The target was kinase-associated lipoprotein B from Bacillaceae.

Target sequence: MKGDGVILAEWVRATYKTGVYVGKLLDRNEQQNRALVEVKAVLKHPIQGDLHNPKEADVPLFHQRKALAQNEKAWVPLSSLKAFQDPIPDYKESLKHALQTQISSLVNDSSEWAKKSIERLRECEKEYNLS

Starting minibinder sequence: SLSFKAFVRQQKRIFKRLSDLILRKAKASGSPALIARAEELIMLSETLFDDAQEVLDKGLEADPKIDAAMRATFEKYRAEIRAFARSI

Folding the sequences together gives this model.
């Protein structure tokens, strides 16, 4: 029983750009409103394409966006942090699941944006060596 | 007249000042919604610089269509951040 101490969350859910991750909280920078997180699992795969022309297919470059790698460190917004109380998922399995979940969310969308997004996600899949 | 690389370097300085400004104003407001919006705009600016780095790494700015589109996106987004800064 620890009545007088504050135990900082060792494990956090954090948002980095358009992806959501589980990671180890390593440091804080209050001046910049950021926290340093070491990635251990992927909960949501990044959104593909031109984020500054959202849902637009007719863009000069439809960007591929890969998830952060296992143990990669990233500075994330402090406001995105939530304590993560569940068992830490296996990185590779979590990446596979997050990728397939995003593809599944797009398969019934007939837009050209969704089609291009799936193409980029399939290229990510090849590069991750999941299939 | 600036090369795409020099343009991006100039934009980094401008966006740094704007990001610091909106974060400071949003925090001073005490509004969680404004803080979240400021953080979202900062994150989107960071992804724009990631995109610019991909263009530079691959030499894609040699295509005038890509060069023009990237510059227009920086200008549009800079205006959006400035409008947000004025609104708070």
């Amino acid at each position: 029983m620890k009545g007088d101490g504050v135990i900082l969350a060792e494990w956090v859910r954090a948002t980095y750009k358009t992806g959501v991750y589980v990671g180890k909280l390593l440091d804080r920078n209050e001046q910049q409103n950021r926290a340093l997180v070491e990635v251990k699992a992927v909960l949501k795969h990044p959104i593909q394409g031109d984020l500054h022309n959202p849902k637009e297919a007719d863009v000069p470059l439809f960007h591929q966006r890969k998830a952060l790698a296992q143990n990669e460190k990233a500075w994330v917004p402090l406001s995105s942090l939530k304590a993560f109380q569940d068992p830490i998922p296996d990185y590779k399995e979590s990446l596979k699941h997050a990728l397939q979940t995003q593809i599944s969310s797009l398969v019934n969308d007939s837009s050209e944006w969704a089609k291009k997004s799936i193409e980029r996600l399939r290229e990510c899949e090849k590069e991750y060596n999941l299939s | 007249s600036l090369s795409f690389k020099a343009f991006v370097r100039q934009q980094k300085r401008i966006f740094k000042r704007l990001s610091d400004l909106i974060l400071r104003k949003a925090k001073a407001s005490g509004s969680p919604a404004l803080i979240a919006r400021a953080e979202e705009l900062i994150m989107l600016s960071e992804t724009l610089f990631d995109d610019a780095q991909e263009v530079l790494d691959k030499g894609l700015e040699a295509d005038p269509k890509i060069d023009a589109a990237m510059r227009a996106t920086f200008e549009k987004y800079r205006a959006e951040i400035r409008a947000f800064a004025r609104s708070i």

All structures and binding effects described here were predicted by computation, and none was measured.

## Mutant 1: E39N and D50M

The predicted result of combining E39N and D50M was far poorer binding. In the starting binder, these helix 2 positions held Glu39, which hydrogen-bonded to target Asn33, and Asp50, which formed a salt bridge with target Lys17. The mutant could not be placed reliably on the target. Removing two carboxylates may have cost it two anchors, although their shares could not be separated.

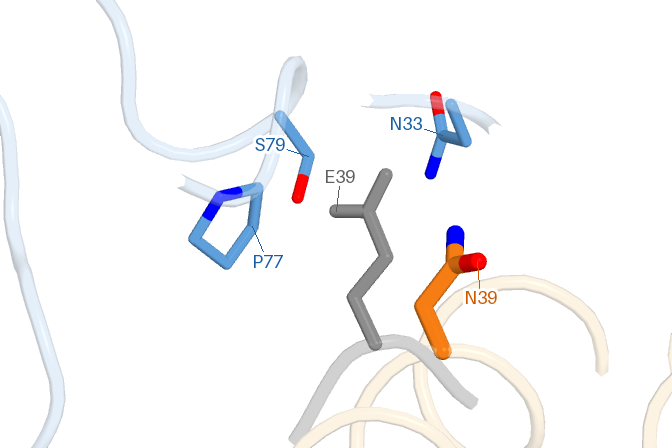
E39N, with the old side chain in gray, the new one in orange, and target Asn33, Pro77 and Ser79 in blue. In every panel, a dashed line is a polar contact in that particular model; some don't hold up in repeat predictions, and the text doesn't count them.

## Mutant 2: E39Y

When the binder underwent E39Y, its complex was predicted to form less readily. Tyr39 rested against target Asn33 without the glutamate's hydrogen bond, and binder Thr47 lost contact with target Lys17. Aromatic packing appeared to be a poor substitute for the polar interaction.

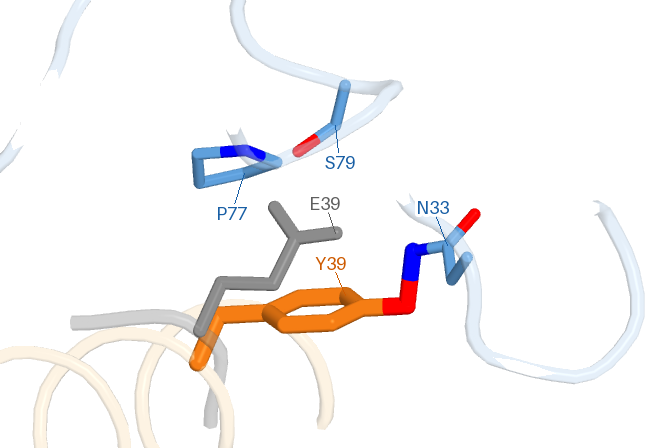
E39Y beside target Asn33, Pro77 and Ser79.

## Mutant 3: M43R

The M43R variant was expected to bind less strongly. Like methionine, arginine at this helix 2 position lay against target Lys17, but binder Thr47 no longer did. Methionine can cover the hydrocarbon stem of a lysine without bringing a second positive charge close, which may explain the preference.

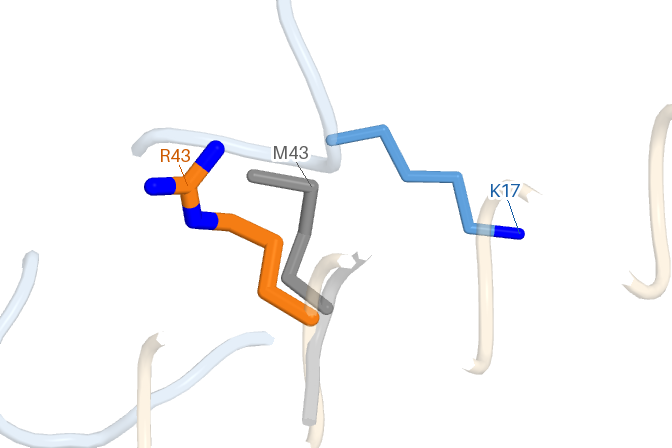
M43R beside target Lys17.

## Mutant 4: L48I

Computationally, the binder carrying L48I bound comparably to the running best, and the mutation was not kept. Leu48 in helix 2 packed against target His52, whereas the isoleucine only grazed it. A looser fit seemed tolerable with a hydrophobic side chain of the same size.

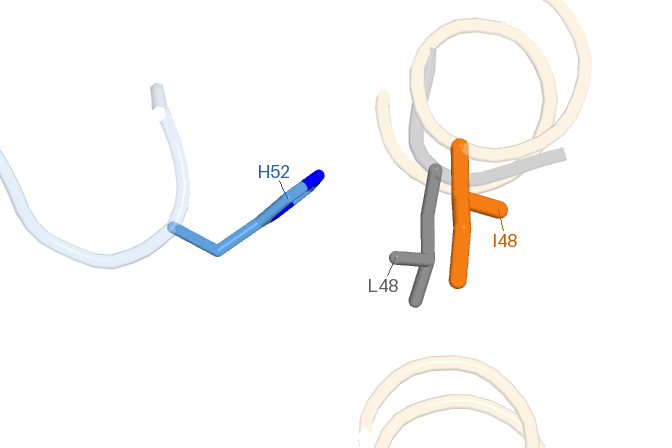
L48I beside target His52.

## Mutant 5: D50L

Swapped into the running best, D50L impaired predicted binding. The leucine still touched target Lys17 but could not reproduce the aspartate's salt bridge. Binder Glu39 gained contact with target Pro77 and a hydrogen bond to the backbone of target Leu78, which apparently did not make up for the missing charge pair.

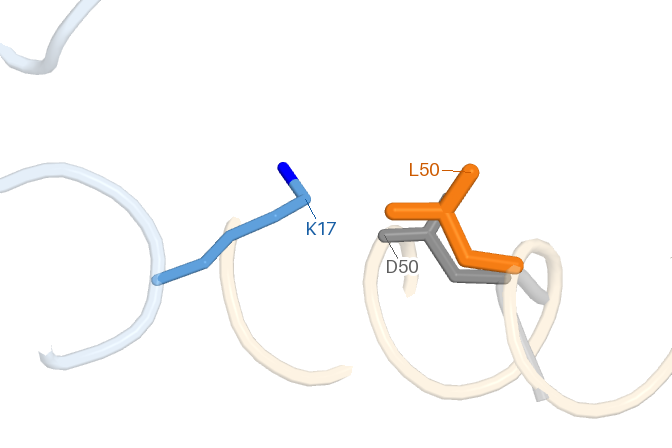
D50L beside target Lys17.

## Mutant 6: K27R and D50P

For K27R with D50P, the computed outcome was far poorer binding. Lys27 in binder helix 1 had only brushed target Glu30 and Gln31, while binder Asp50 had paired with target Lys17. No dependable arrangement of the complex emerged. Proline removes the charge and lacks the backbone amide hydrogen that a helix uses, making it the likelier cause, but neither mutation was tested alone.

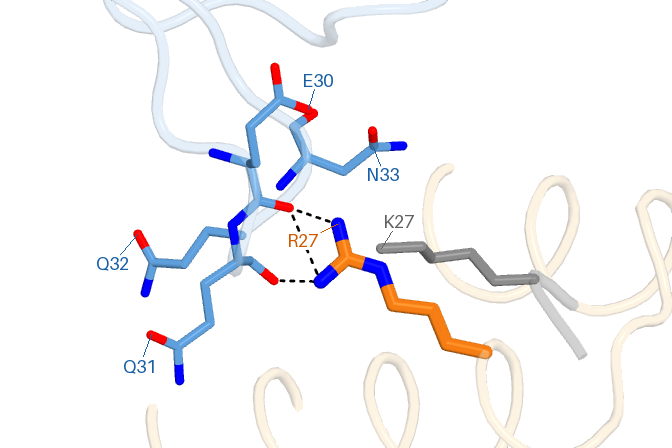
K27R beside target Glu30, Gln31, Gln32 and Asn33.

## Mutant 7: E39L

With E39L in the binder, the complex was expected to form less readily. Leu39 scarcely reached target Asn33, and its nonpolar side chain could not replace the glutamate's hydrogen bond. Binder Lys27 took up a hydrogen bond to that asparagine, seemingly without compensating.

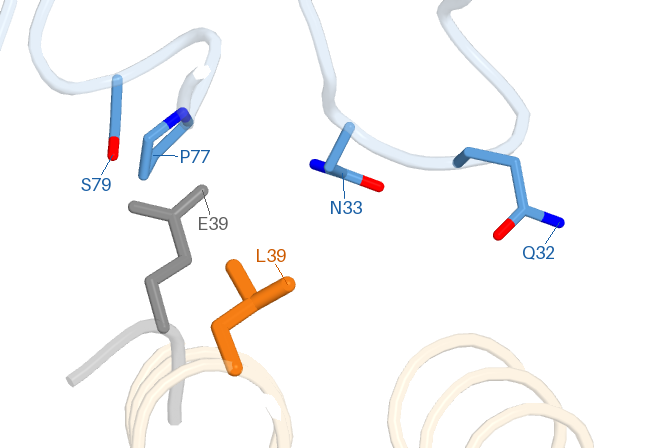
E39L beside target Gln32, Asn33, Pro77 and Ser79.

## Mutant 8: E39L and L60I

The variant combining E39L and L60I was predicted to bind less strongly. Leu39 offered target Asn33 packing in place of a hydrogen bond, while Ile60, in a binder loop, preserved the leucine's contact with target Leu61. Since E39L had also been unfavorable alone, losing the glutamate was a plausible explanation.

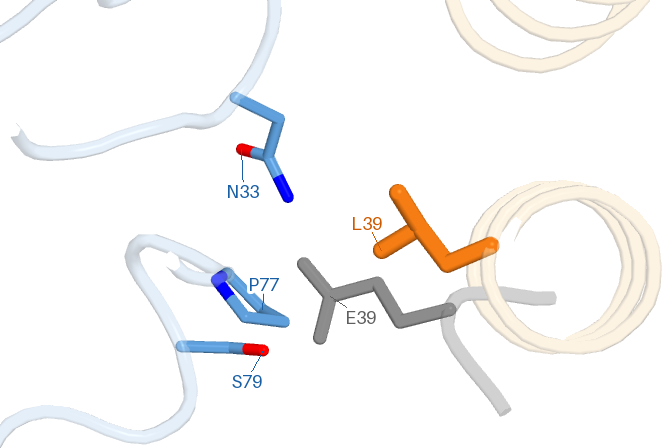
E39L in the double mutant, with target Asn33, Pro77 and Ser79.

## Mutant 9: E39R

In the calculations, the binder carrying E39R bound unfavorably compared with the running best, which was still the starting design. Arg39 exchanged the hydrogen bond to target Asn33 for one to the backbone of target Gln32. It also lay against target Arg34, placing like charges together. A negative side chain seemed better suited to this patch.

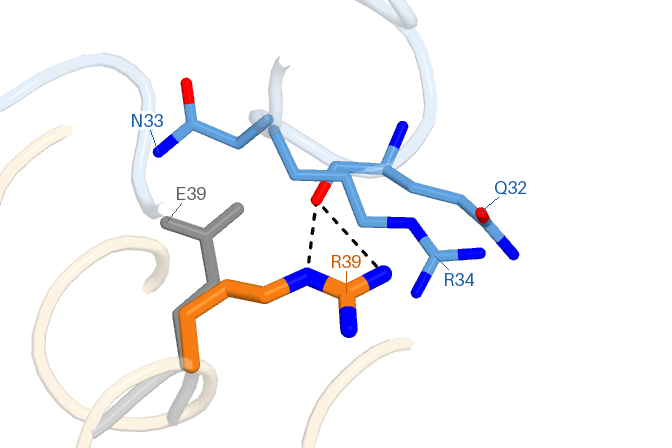
E39R, with the old binder superimposed on the new pose, beside target Gln32, Asn33 and Arg34.

## Mutant 10: E46W and Y77Q

Introduced together, E46W and Y77Q boosted predicted binding, and this mutant became the running best. In helix 2, Glu46 had hardly touched target Lys17 and Arg34, whereas Trp46 packed against target Tyr16 and Arg34. In helix 3, Gln77 retained little of the tyrosine's contact with target His52.

Binder Met43 also reached target Tyr16, and binder Glu39 gained contact with target Pro77 and a hydrogen bond to the backbone of target Leu78. Either added packing or relief of crowding near the histidine could have helped, and this mutant could not distinguish them.

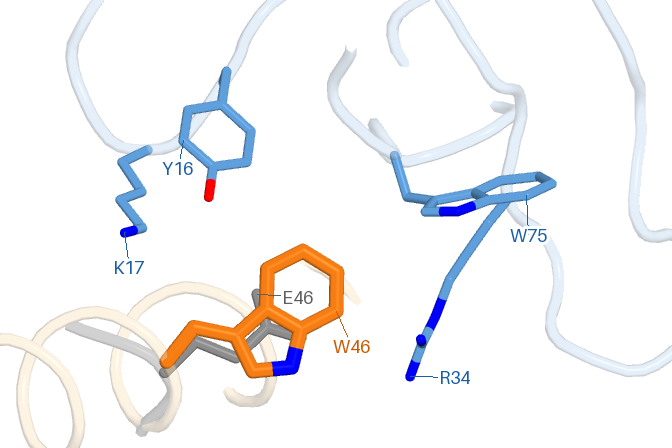
E46W beside target Tyr16, Lys17, Arg34 and Trp75.

## Mutant 11: M43Y

The net effect of M43Y was poorer modelled binding. Tyr43 kept the methionine's contacts with target Tyr16, Lys17 and Pro77 and added a hydrogen bond to that lysine's backbone. However, binder Glu39 lost its contacts with target Pro77 and Leu78, binder Trp46 left target Tyr16, and binder Asp51 approached the like-charged target Asp50. The rigid ring may have displaced neighbors that flexible methionine accommodated.

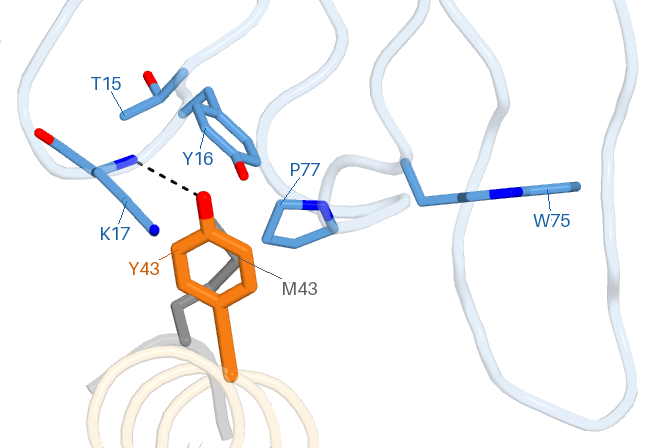
M43Y beside target Thr15, Tyr16, Lys17, Trp75 and Pro77.

## Mutant 12: A69H

Once the binder underwent A69H, its complex was predicted to form more readily, and the mutation was carried forward. Ala69 in helix 3 had rested on target Pro60. Histidine kept this contact and added a hydrogen bond to target Asp50, which a methyl group cannot provide. The new bond plausibly outweighed the loss of packing between binder Ile66 and target Pro60.

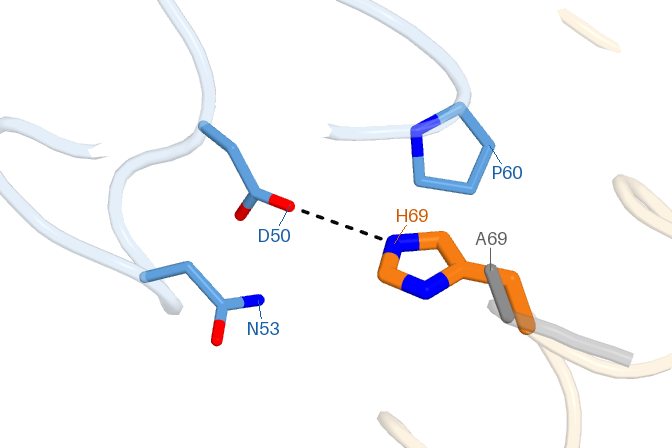
A69H beside target Asp50, Asn53 and Pro60.

## Mutant 13: S19N

The S19N variant was expected to bind about as strongly as the running best and was not retained. Neither residue at this helix 1 position made a consistent contact with the target. Binder Leu23, Glu39 and Met43 lost contacts with target Gln32, Leu78 and Tyr16, respectively, suggesting that those interactions contributed little.

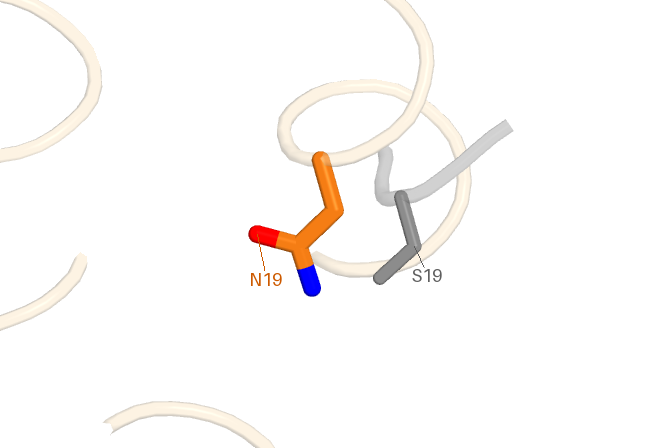
S19N, with no target residue near enough to be drawn.

## Mutant 14: E39Q

Computationally, the binder carrying E39Q bound far less favorably than the running best. Glu39 had touched target Pro77 and hydrogen-bonded to target Asn33 and Ser79, as well as to the target backbone at Leu78 and Ser79. Gln39 kept only a hydrogen bond to Ser79, and binder Leu23, Lys27 and Trp46 also lost contacts. Glutamine has nearly the same shape but is neutral and replaces one acceptor with a donor, so the result pointed to the carboxylate itself.

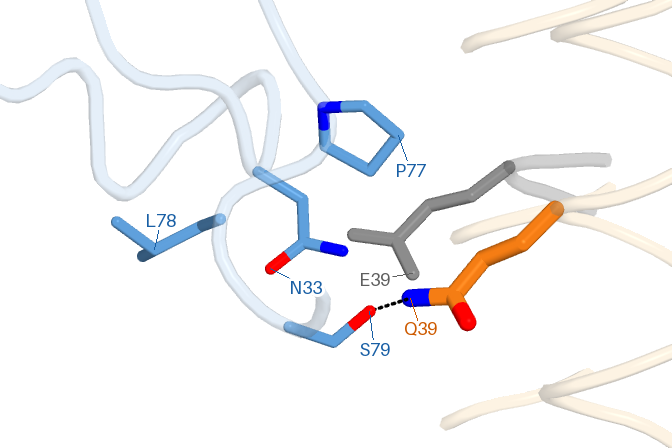
E39Q beside target Asn33, Pro77, Leu78 and Ser79.

## Mutant 15: W46E

Swapped into the running best, W46E strengthened predicted binding and was kept, restoring the starting residue. Trp46 had packed against target Tyr16, Arg34 and Trp75. Glu46 instead formed a salt bridge with target Arg34, and binder Glu39 gained one too, while losing hydrogen bonds to target Leu78 and Ser79. Pairing with the arginine's charge apparently mattered more than covering it. This hinted that Y77Q had supplied the benefit in mutant 10, although it was never tested alone.

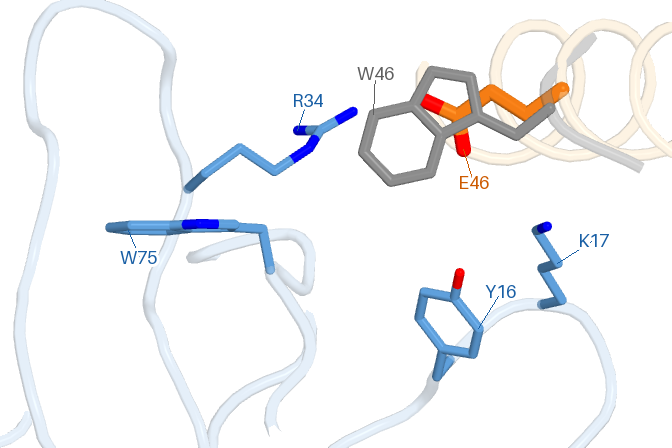
W46E beside target Tyr16, Lys17, Arg34 and Trp75.

## Mutant 16: K27R and T47F

The prediction for K27R with T47F was far poorer binding. Where Lys27 had made only glancing contact, Arg27 hydrogen-bonded to the target backbone at Glu30 and Gln31. Phe47 in helix 2 kept the threonine's contact with target Leu51 and reached target Lys17 and Thr18. However, binder His69 lost its hydrogen bond to target Asp50, and binder Asp51 drew near that same carboxylate. The larger ring may have shifted the interface, but the loss could not be assigned to either mutation.

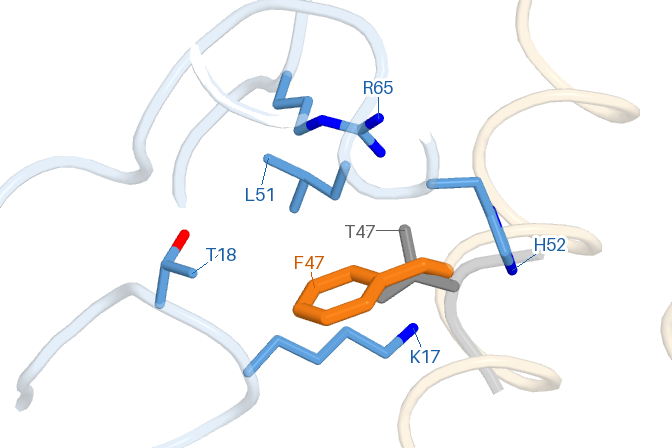
T47F beside target Lys17, Thr18, Leu51, His52 and Arg65.

## Mutant 17: M43Y and I66M

With both M43Y and I66M, the complex was expected to form much less readily. Tyr43 added target Thr18 to the existing contact with target Lys17, and Met66 in helix 3 added target Pro60 to that with target Leu61. As with M43Y alone, binder Asp51 came close to target Asp50. Repulsion may have contributed, but the contacts did not explain so large a decline.

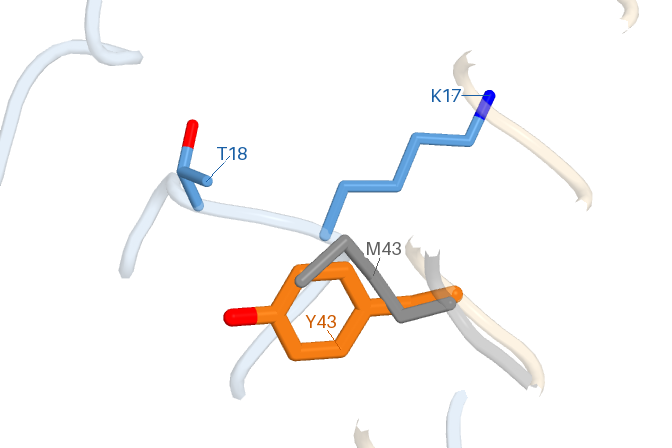
M43Y beside target Lys17 and Thr18.

## Mutant 18: L48S and D50Y

The variant with L48S and D50Y was predicted to bind less strongly. Ser48 replaced hydrophobic contact with target His52 by a hydrogen bond, and Tyr50 only skimmed target Lys17, the aspartate's former partner. The salt bridge between binder Glu39 and target Arg34 also disappeared. The decline agreed with the earlier cost of removing binder Asp50, although the serine could have contributed.

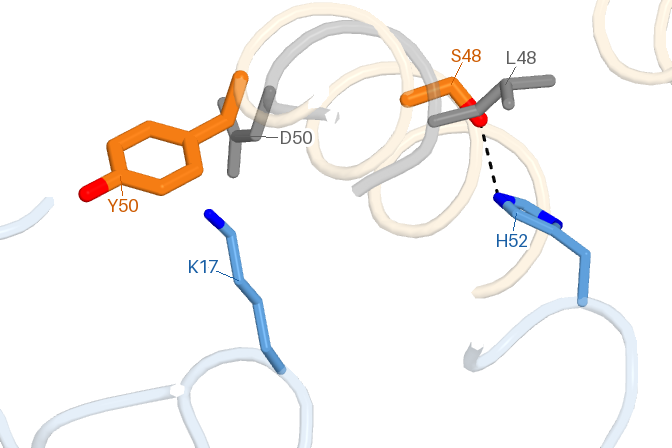
L48S and D50Y beside target Lys17 and His52.

## Mutant 19: T73S

As modelled, the binder carrying T73S bound unfavorably compared with the running best. Thr73 in helix 3 had packed against target His52, whereas serine made no lasting contact with the target. Binder Thr47 regained contact with target Lys17 without offsetting the loss. Because both side chains carry a hydroxyl, the threonine's methyl group probably mattered.

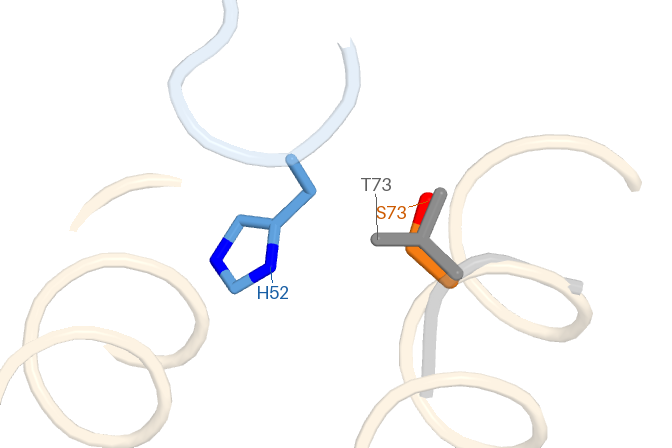
T73S beside target His52.

## The resulting design and the target's preferences

The best design overall was mutant 15, which differed from the start by A69H and Y77Q and was predicted to bind far better, with a confidently modelled interface.

Final sequence: SLSFKAFVRQQKRIFKRLSDLILRKAKASGSPALIARAEELIMLSETLFDDAQEVLDKGLEADPKIDAHMRATFEKQRAEIRAFARSI

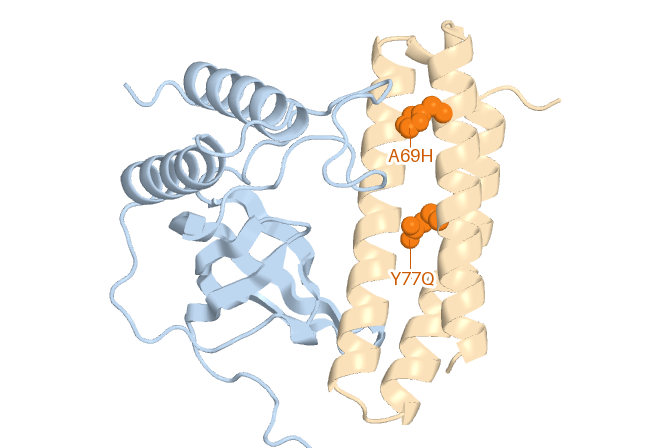
The whole final complex, with the target in pale blue, the binder in pale orange and the side chains that differ from the start as orange spheres.

The predictions favored an acidic helix 2 facing the target's basic residues. Binder Glu39 and Glu46 paired with target Arg34, binder Asp50 with target Lys17, and binder Asp51 with target Arg65, although that last pairing was never tested by mutation. The case for Glu39, which also hydrogen-bonded to target Asn33, was the most extensive, since every mutant that replaced it fared worse.

Between and beyond these charges, the predictions favored packing by side chains of moderate size: binder Met43 on target Lys17, binder Thr47 on target Leu51, and binder Leu44, Leu48 and Thr73 around target His52, with isoleucine tolerated at position 48. On helix 3, they preferred His69, able both to touch target Pro60 and to hydrogen-bond to target Asp50, while support for Gln77 was indirect. They argued against removing the carboxylates at binder positions 39 and 50, placing arginine or tyrosine at 43, choosing tryptophan over glutamate at 46, or trimming Thr73 to serine. Phenylalanine at 47 and proline at 50 also appeared best avoided, though that evidence came only from double mutants.